# A nanobody against the helix ends and loops of a calponin-homology domain

Where helices give way to loops, a protein exposes polar backbone groups beside nonpolar side chains, and a binder has to cover the mixture while compensating for the water it displaces. This was the problem posed by a site on a calponin-homology (CH) domain-containing protein from Eumetazoa.

Target sequence: MEHRHKGFGFTAETKRAIDSKYDIESEREALEWIDAVLGGNSGLKGVTGKDNVQQALANGIILCNLMNAINPGAVKKVHPENANKFKHQENVHNFLVGSEAYGCHRGDIFQTVDLTEDRNMPAVIKGIHTLGRTAQKNNFSGPTIGPKVSTPNKREFSEEQMRHGRVHGI

Starting nanobody (VHH): EVQLVESGGGLVQPGGSLTLSCAASGSTSGIIVMAWYRQAPGKKRELVAGINSFGYARYMDSVKGRFTISRDNAKNSVYLQMNSLRAEDTAVYYCAALKAGTYDQHYWGQGTLVTVSS

Here is the predicted structure of the unmutated complex.
Amino acid sequence: MEHRHKGFGFTAETKRAIDSKYDIESEREALEWIDAVLGGNSGLKGVTGKDNVQQALANGIILCNLMNAINPGAVKKVHPENANKFKHQENVHNFLVGSEAYGCHRGDIFQTVDLTEDRNMPAVIKGIHTLGRTAQKNNFSGPTIGPKVSTPNKREFSEEQMRHGRVHGI
Amino acid sequence: EVQLVESGGGLVQPGGSLTLSCAASGSTSGIIVMAWYRQAPGKKRELVAGINSFGYARYMDSVKGRFTISRDNAKNSVYLQMNSLRAEDTAVYYCAALKAGTYDQHYWGQGTLVTVSS
Repeated sequence: MEHRHKGFGFTAETKRAIDSKYDIESEREALEWIDAVLGGNSGLKGVTGKDNVQQALANGIILCNLMNAINPGAVKKVHPENANKFKHQENVHNFLVGSEAYGCHRGDIFQTVDLTEDRNMPAVIKGIHTLGRTAQKNNFSGPTIGPKVSTPNKREFSEEQMRHGRVHGI
Repeated sequence: EVQLVESGGGLVQPGGSLTLSCAASGSTSGIIVMAWYRQAPGKKRELVAGINSFGYARYMDSVKGRFTISRDNAKNSVYLQMNSLRAEDTAVYYCAALKAGTYDQHYWGQGTLVTVSS
């Protein structure tokens, strides 16, 4: 996990190959989920496109607020928008640490530089999807990421305690 | 801006129970988490329990099974039911609210003292 196919360095051609994997539909699903979890106060309304998403997420504030909304207290300090670049990188790092502690595997999320240095935005979007699926596994009672199968199982779904995650410890 | 008002603190014997209440007022739209922290003399303030707007709760290990946090979104209120109280639970308890925004917007109440003593 320390290296991402480290062989010949990071070239413009390598960057183009990575960026070609960026999926607008996966982006839409991730951003809509974040905004829904944050109650429409995310700052992501109308944001679309790889470069715009990178700029919107790069200071780490939205991601830290997301992590705290799904797992209260997961990120103890969120540096403000007017903080310096190193503090913003710390926000992204703390989000990733919180995600891993919440149950995301390190290989299924991203590295700080993937977002803050625009090295791998497809991995950033994938990491958000991983967090959303992990939240479902952890019985997060809020919005779910991505399309759902439209046939809910009413027999399995009718029990109130089966749907509640209110008894999770800190 | 959000105002938080706590109540329910007091003196209680070991093994007893208390319910803390916290009501939020003002610009409460955008509150994503409400929580209880505590600070004992000479100790750092620590998270006791937090609850998000969807009802998912998280507890510190030492209170799990004894404390229950709940939230009434219609009243913008959060509650902490504390059972099986112990001397080490003695602290000032603070209500906190986290509001989504462009920077860290934790709002704090004035605190309510809980003393567990025989």

All structures and effects on binding were a prediction model's presumably reasonable guesses, not measurements. Numbering runs sequentially along each chain, without an antibody scheme. Each step made one replacement in the reference, the best binder up to that point.

## CDR2 at the helix ends

Step 1 made S53R in CDR2, where Ser53 had no consistent contact with the target. The S53R form was predicted to perform better than the starting design and became the reference. Arg53 hydrogen-bonded to the backbone of target Ala36 and Val37, while binder Asn52 gained a bond to the backbone of target Ile70 and contact with Ala69 and Pro72. The long, cationic side chain probably suited the free carbonyls at a helix end.

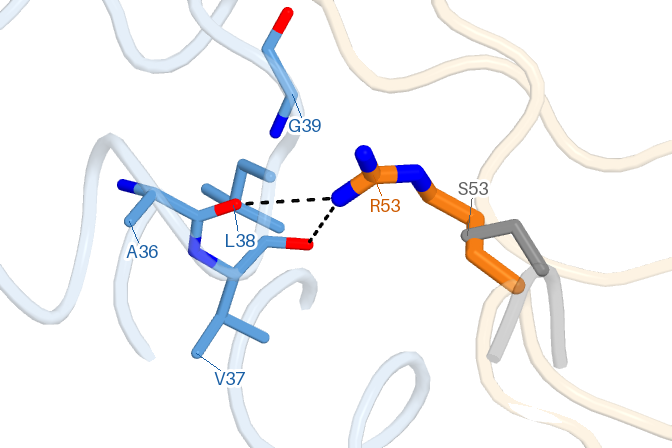
S53R near target Ala36, Val37, Leu38 and Gly39, with the old side chain gray, the new one orange and target residues blue. Dashes in these pictures mark polar contacts in a single prediction; the discussion ignores those that don't recur across predictions.

Step 2, R53L, replaced the arginine bonded to target Ala36 and Val37. The model suggested that it hindered recognition, so Arg53 stayed. Leucine only grazed Val37, and binder Asn52 lost its added contacts. The likely reason was that a hydrocarbon side chain cannot donate hydrogen bonds.

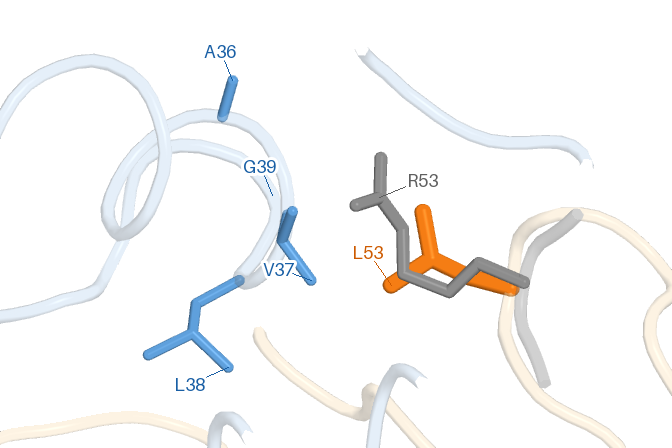
R53L near target Ala36, Val37, Leu38 and Gly39.

Step 3 tried N52H. Asn52 bonded to the backbone of target Ala69 and Ile70 and lay against Ala69 and Pro72. Predicted affinity fell sharply, and the reference stood. The variant could not be placed reliably, perhaps because the ring was too bulky to reproduce the amide's bonds.

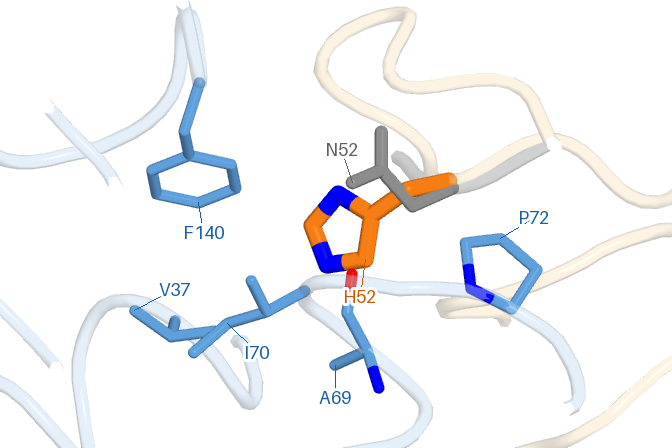
N52H, overlaid on the earlier pose, near target Ala69, Ile70 and Pro72.

Step 4 tried F54L. Phe54 rested against target Val37, Phe140, Gly142 and Pro143, with a backbone hydrogen bond to Ser141. The F54L form performed far worse than the reference in the model and was dropped. Its position was uncertain, but leucine probably covered too little of this nonpolar patch.

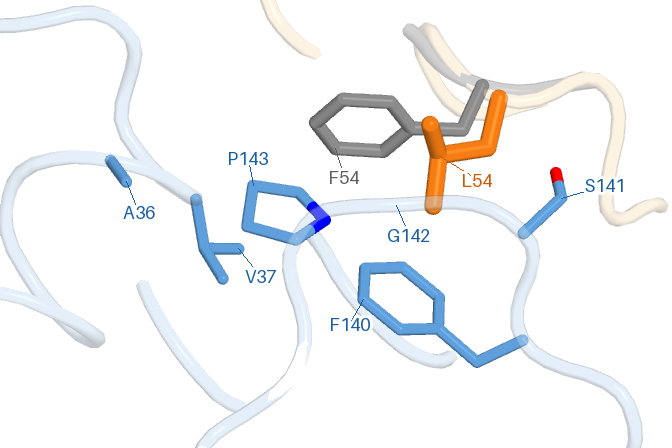
F54L, overlaid on the earlier pose, near target Val37 and Phe140 to Pro143.

Step 5, R53F, returned to the arginine bonded to target Ala36 and Val37. The model suggested that it greatly hindered recognition, and Arg53 was kept. No dependable binding geometry emerged. Like leucine, phenylalanine lacks a side-chain donor, and its rigid ring may also have crowded the helix end.

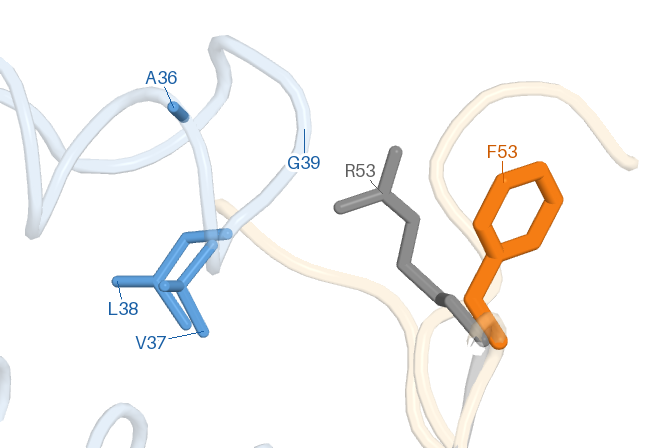
R53F, overlaid on the earlier pose, near target Ala36 to Gly39.

## CDR1 and neighbouring CDR2

Step 6 made S29T in CDR1, where Ser29 only brushed target Asn41. Predicted affinity stayed about the same, and serine was retained. Threonine made the same faint contact, so its extra methyl presumably mattered little at this edge.

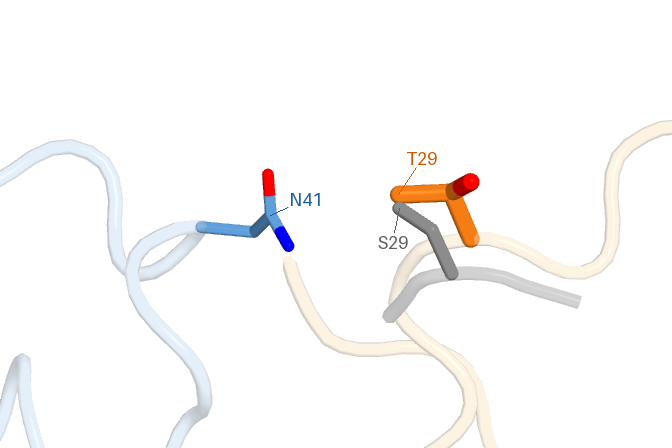
S29T beside target Asn41.

Step 7, I32T, changed a CDR1 side chain nestled against target Leu38, Asn65 and Ala69. The I32T form was computed to perform far worse than the reference and was discarded. Its placement was unreliable, but smaller, more polar threonine was probably a poor partner for these largely nonpolar surfaces.

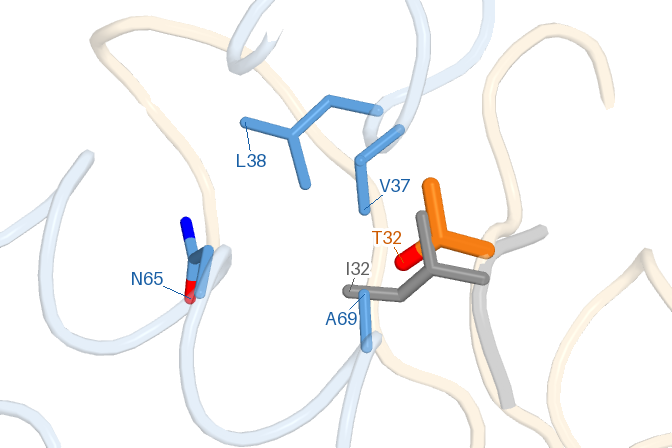
I32T among target Val37, Leu38, Asn65 and Ala69.

Step 8 made G50I in CDR2, where Gly50 had marginal contact with target Pro72. The model suggested much poorer recognition, so glycine remained. The complex was too uncertain to interpret, although a branched side chain may have left too little room for Pro72.

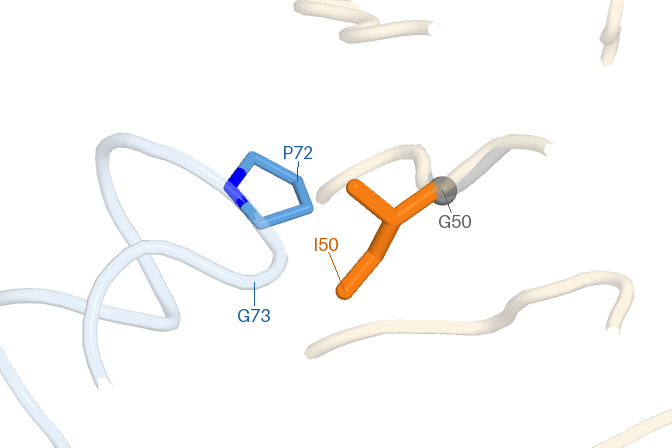
G50I, overlaid on the earlier pose, near target Pro72 and Gly73.

Step 9, F54I, replaced the ring lying against target Val37, Phe140, Gly142 and Pro143. Predicted affinity dropped steeply, and Phe54 stayed. As with leucine, no trustworthy arrangement emerged, suggesting that hydrophobicity could not substitute for a broad, flat ring.

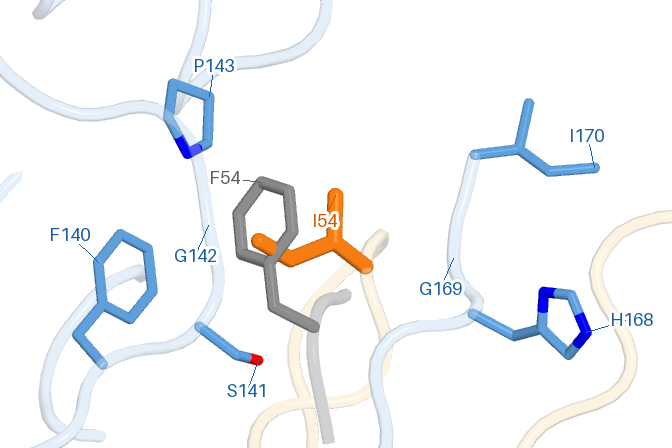
F54I with target Phe140 to Pro143 and His168 to Ile170.

## CDR3, CDR2 and the target's loops

Step 10 made Y103G in CDR3. In the reference, Tyr103 only skimmed target Ile61, Pro80 and Glu81. The Y103G form was predicted to perform better and became the reference, with Arg53 carried along. Gly103 lightly touched target Ile61, Val78, His79 and Pro80, while binder Asn52 lost its packing against target Ala69. These contacts did not explain the gain, though shedding an underused ring may have let the loop settle.

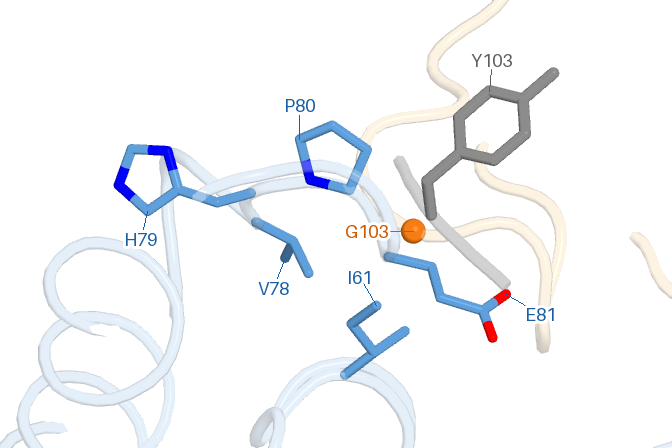
Y103G near target Ile61 and Val78 to Glu81.

Step 11 made Y56N in CDR2, where Tyr56 leaned on target Pro72. The model suggested that it greatly enhanced recognition, and this variant became the reference. Asn56 hydrogen-bonded to the backbone of target Asn139 and Ser141 and to the Ser141 side chain, and sat against Phe140 and Ser141. Binder Arg58 gave up target Asn71 and gained a bond to the backbone of Gly73. The compact amide, both donor and acceptor, probably matched the polar groups around Ser141.

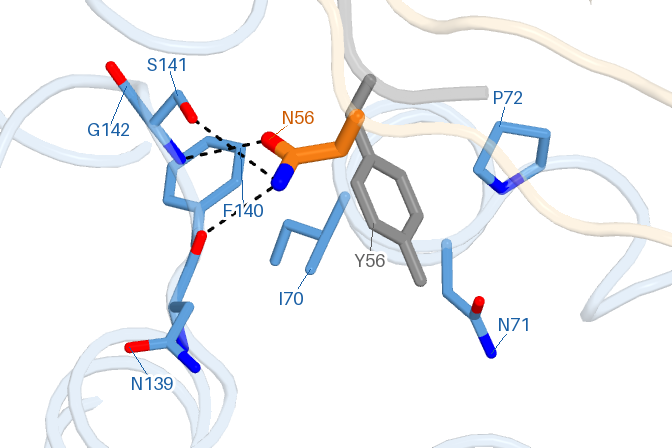
Y56N between target Ile70 to Pro72 and Asn139 to Gly142.

Step 12 tried F54L in this new reference, where Phe54 covered target Val37 and Phe140 through Pro143. Predicted affinity again fell sharply, and phenylalanine was kept. The model could not settle on a complex, so binder Asn56 apparently could not compensate for the missing ring.

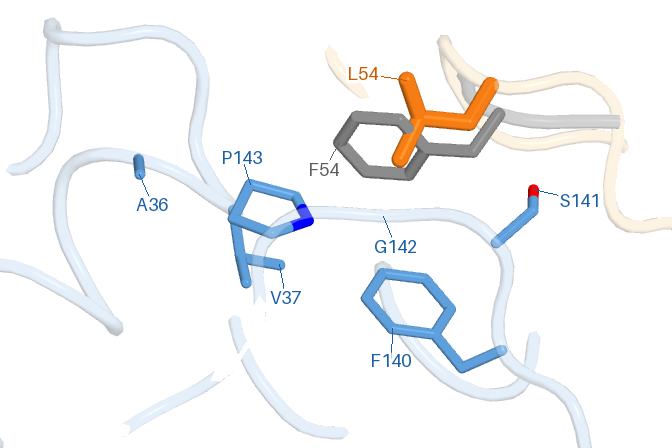
F54L near target Ala36, Val37 and Phe140 to Pro143.

Step 13 made A100V in CDR3, where Ala100 just reached target Asn65. The A100V form was predicted to perform on a par with the reference and was not adopted. Valine rested against target Leu38, but the added nonpolar contact seemed to bring no net benefit.

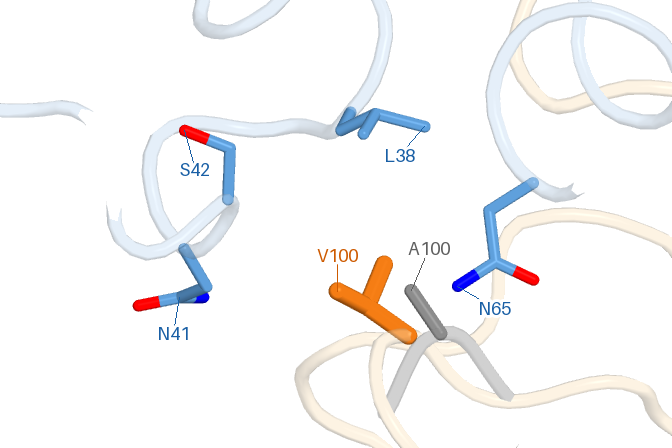
A100V near target Leu38, Asn41, Ser42 and Asn65.

## Around target Asn68 to Gly73

Step 14 tried R58L in CDR2. Arg58 hydrogen-bonded to the backbone of target Pro72 and Gly73 and lay along Pro72. The model suggested that the replacement hindered recognition, so arginine stayed. Leucine only brushed target Asn71 and Pro72, and binder Asp104 lost its packing against target Val78. The missing hydrogen bonds were the likely cost.

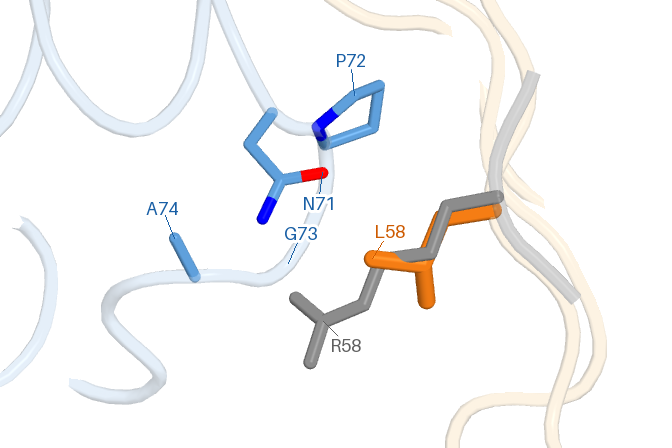
R58L near target Asn71, Pro72, Gly73 and Ala74.

Step 15, R58D, changed the same arginine bonded to target Pro72 and Gly73. Predicted affinity went far down, leaving the reference unchanged. Aspartate scarcely reached target Asn71 and Pro72, and binder Asp104 again lost its packing. Besides lacking donors, the carboxylate may have been repelled by backbone carbonyls, which would explain its faring worse than leucine.

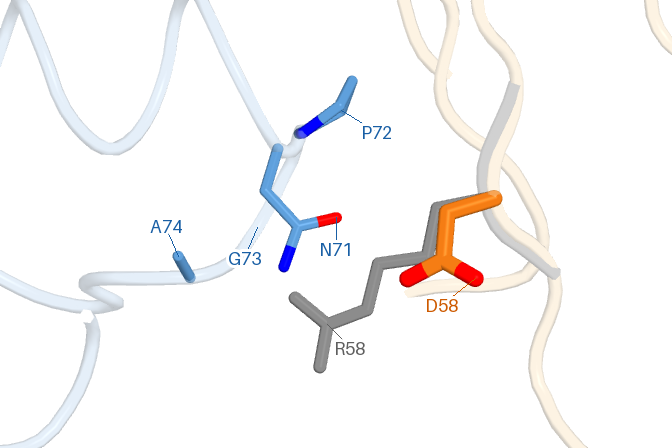
R58D near target Asn71, Pro72, Gly73 and Ala74.

Step 16 made L98I in CDR3, where Leu98 pressed against target Asn68. The L98I form performed about as well as the reference in the model, and leucine was retained. Ile98 had no lasting contact, but binder Ala100 now rested against target Asn65, possibly offsetting the loss.

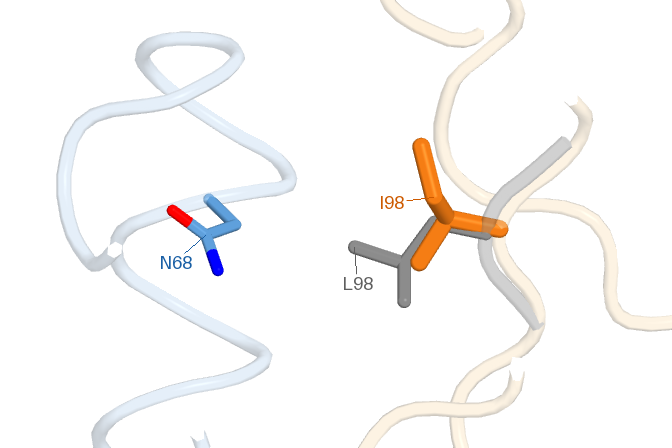
L98I beside target Asn68.

Step 17, N52I, replaced the amide that bonded to the backbone of target Ala69 and Ile70 and touched Pro72. The model suggested that it severely hindered recognition, and Asn52 stayed. Isoleucine lay against target Ala69, Pro72 and Phe140 without those bonds, and binder Arg58 lost its bond to target Gly73. Extra nonpolar contact probably could not repay leaving backbone groups unsatisfied.

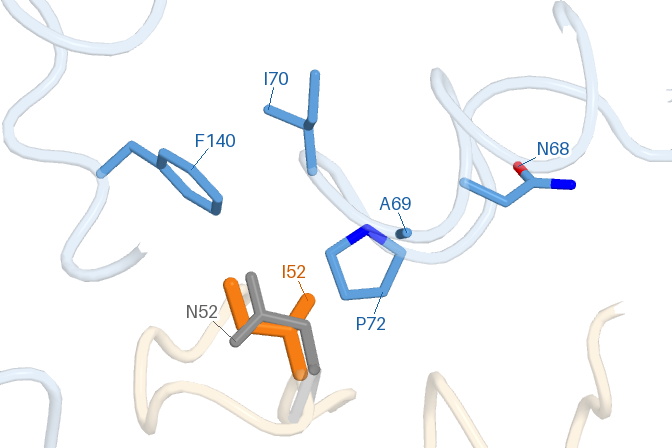
N52I among target Asn68, Ala69, Ile70, Pro72 and Phe140.

## The whole interface

The best design in the series carried S53R, Y56N and Y103G. It ranked far above the start in predicted binding, and its interface was modelled with confidence.

Final sequence: EVQLVESGGGLVQPGGSLTLSCAASGSTSGIIVMAWYRQAPGKKRELVAGINRFGNARYMDSVKGRFTISRDNAKNSVYLQMNSLRAEDTAVYYCAALKAGTGDQHYWGQGTLVTVSS

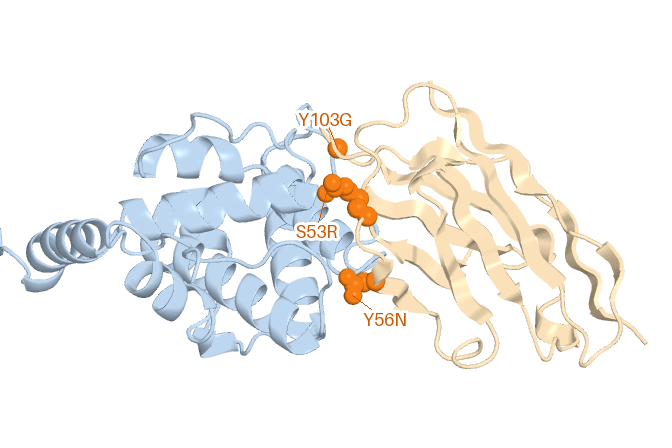
The final complex, with the target pale blue, the binder pale orange and side chains that differ from the start as orange spheres.

The predictions favored a binder whose CDR2 offered hydrogen bonds to the target's exposed backbone. Long donors suited binder positions 53 and 58, where arginines reached target Ala36 and Val37, and Pro72 and Gly73, respectively. Short amides suited positions 52 and 56, where asparagines met target Ala69 and Ile70, and Asn139 and Ser141.

They also favored an aromatic ring at binder position 54, over target Val37 and Phe140 to Pro143, and a nonpolar isoleucine at 32, against target Leu38, Asn65 and Ala69. Glycine was preferred at 50 and 103, although each was compared with only one bulky alternative. Conservative replacements at 29, 98 and 100 made little difference.

The choices to avoid, by these predictions, were hydrophobic side chains at 52, 53 or 58, histidine at 52, an acid at 58, an aliphatic substitute at 54 and a smaller polar residue at 32.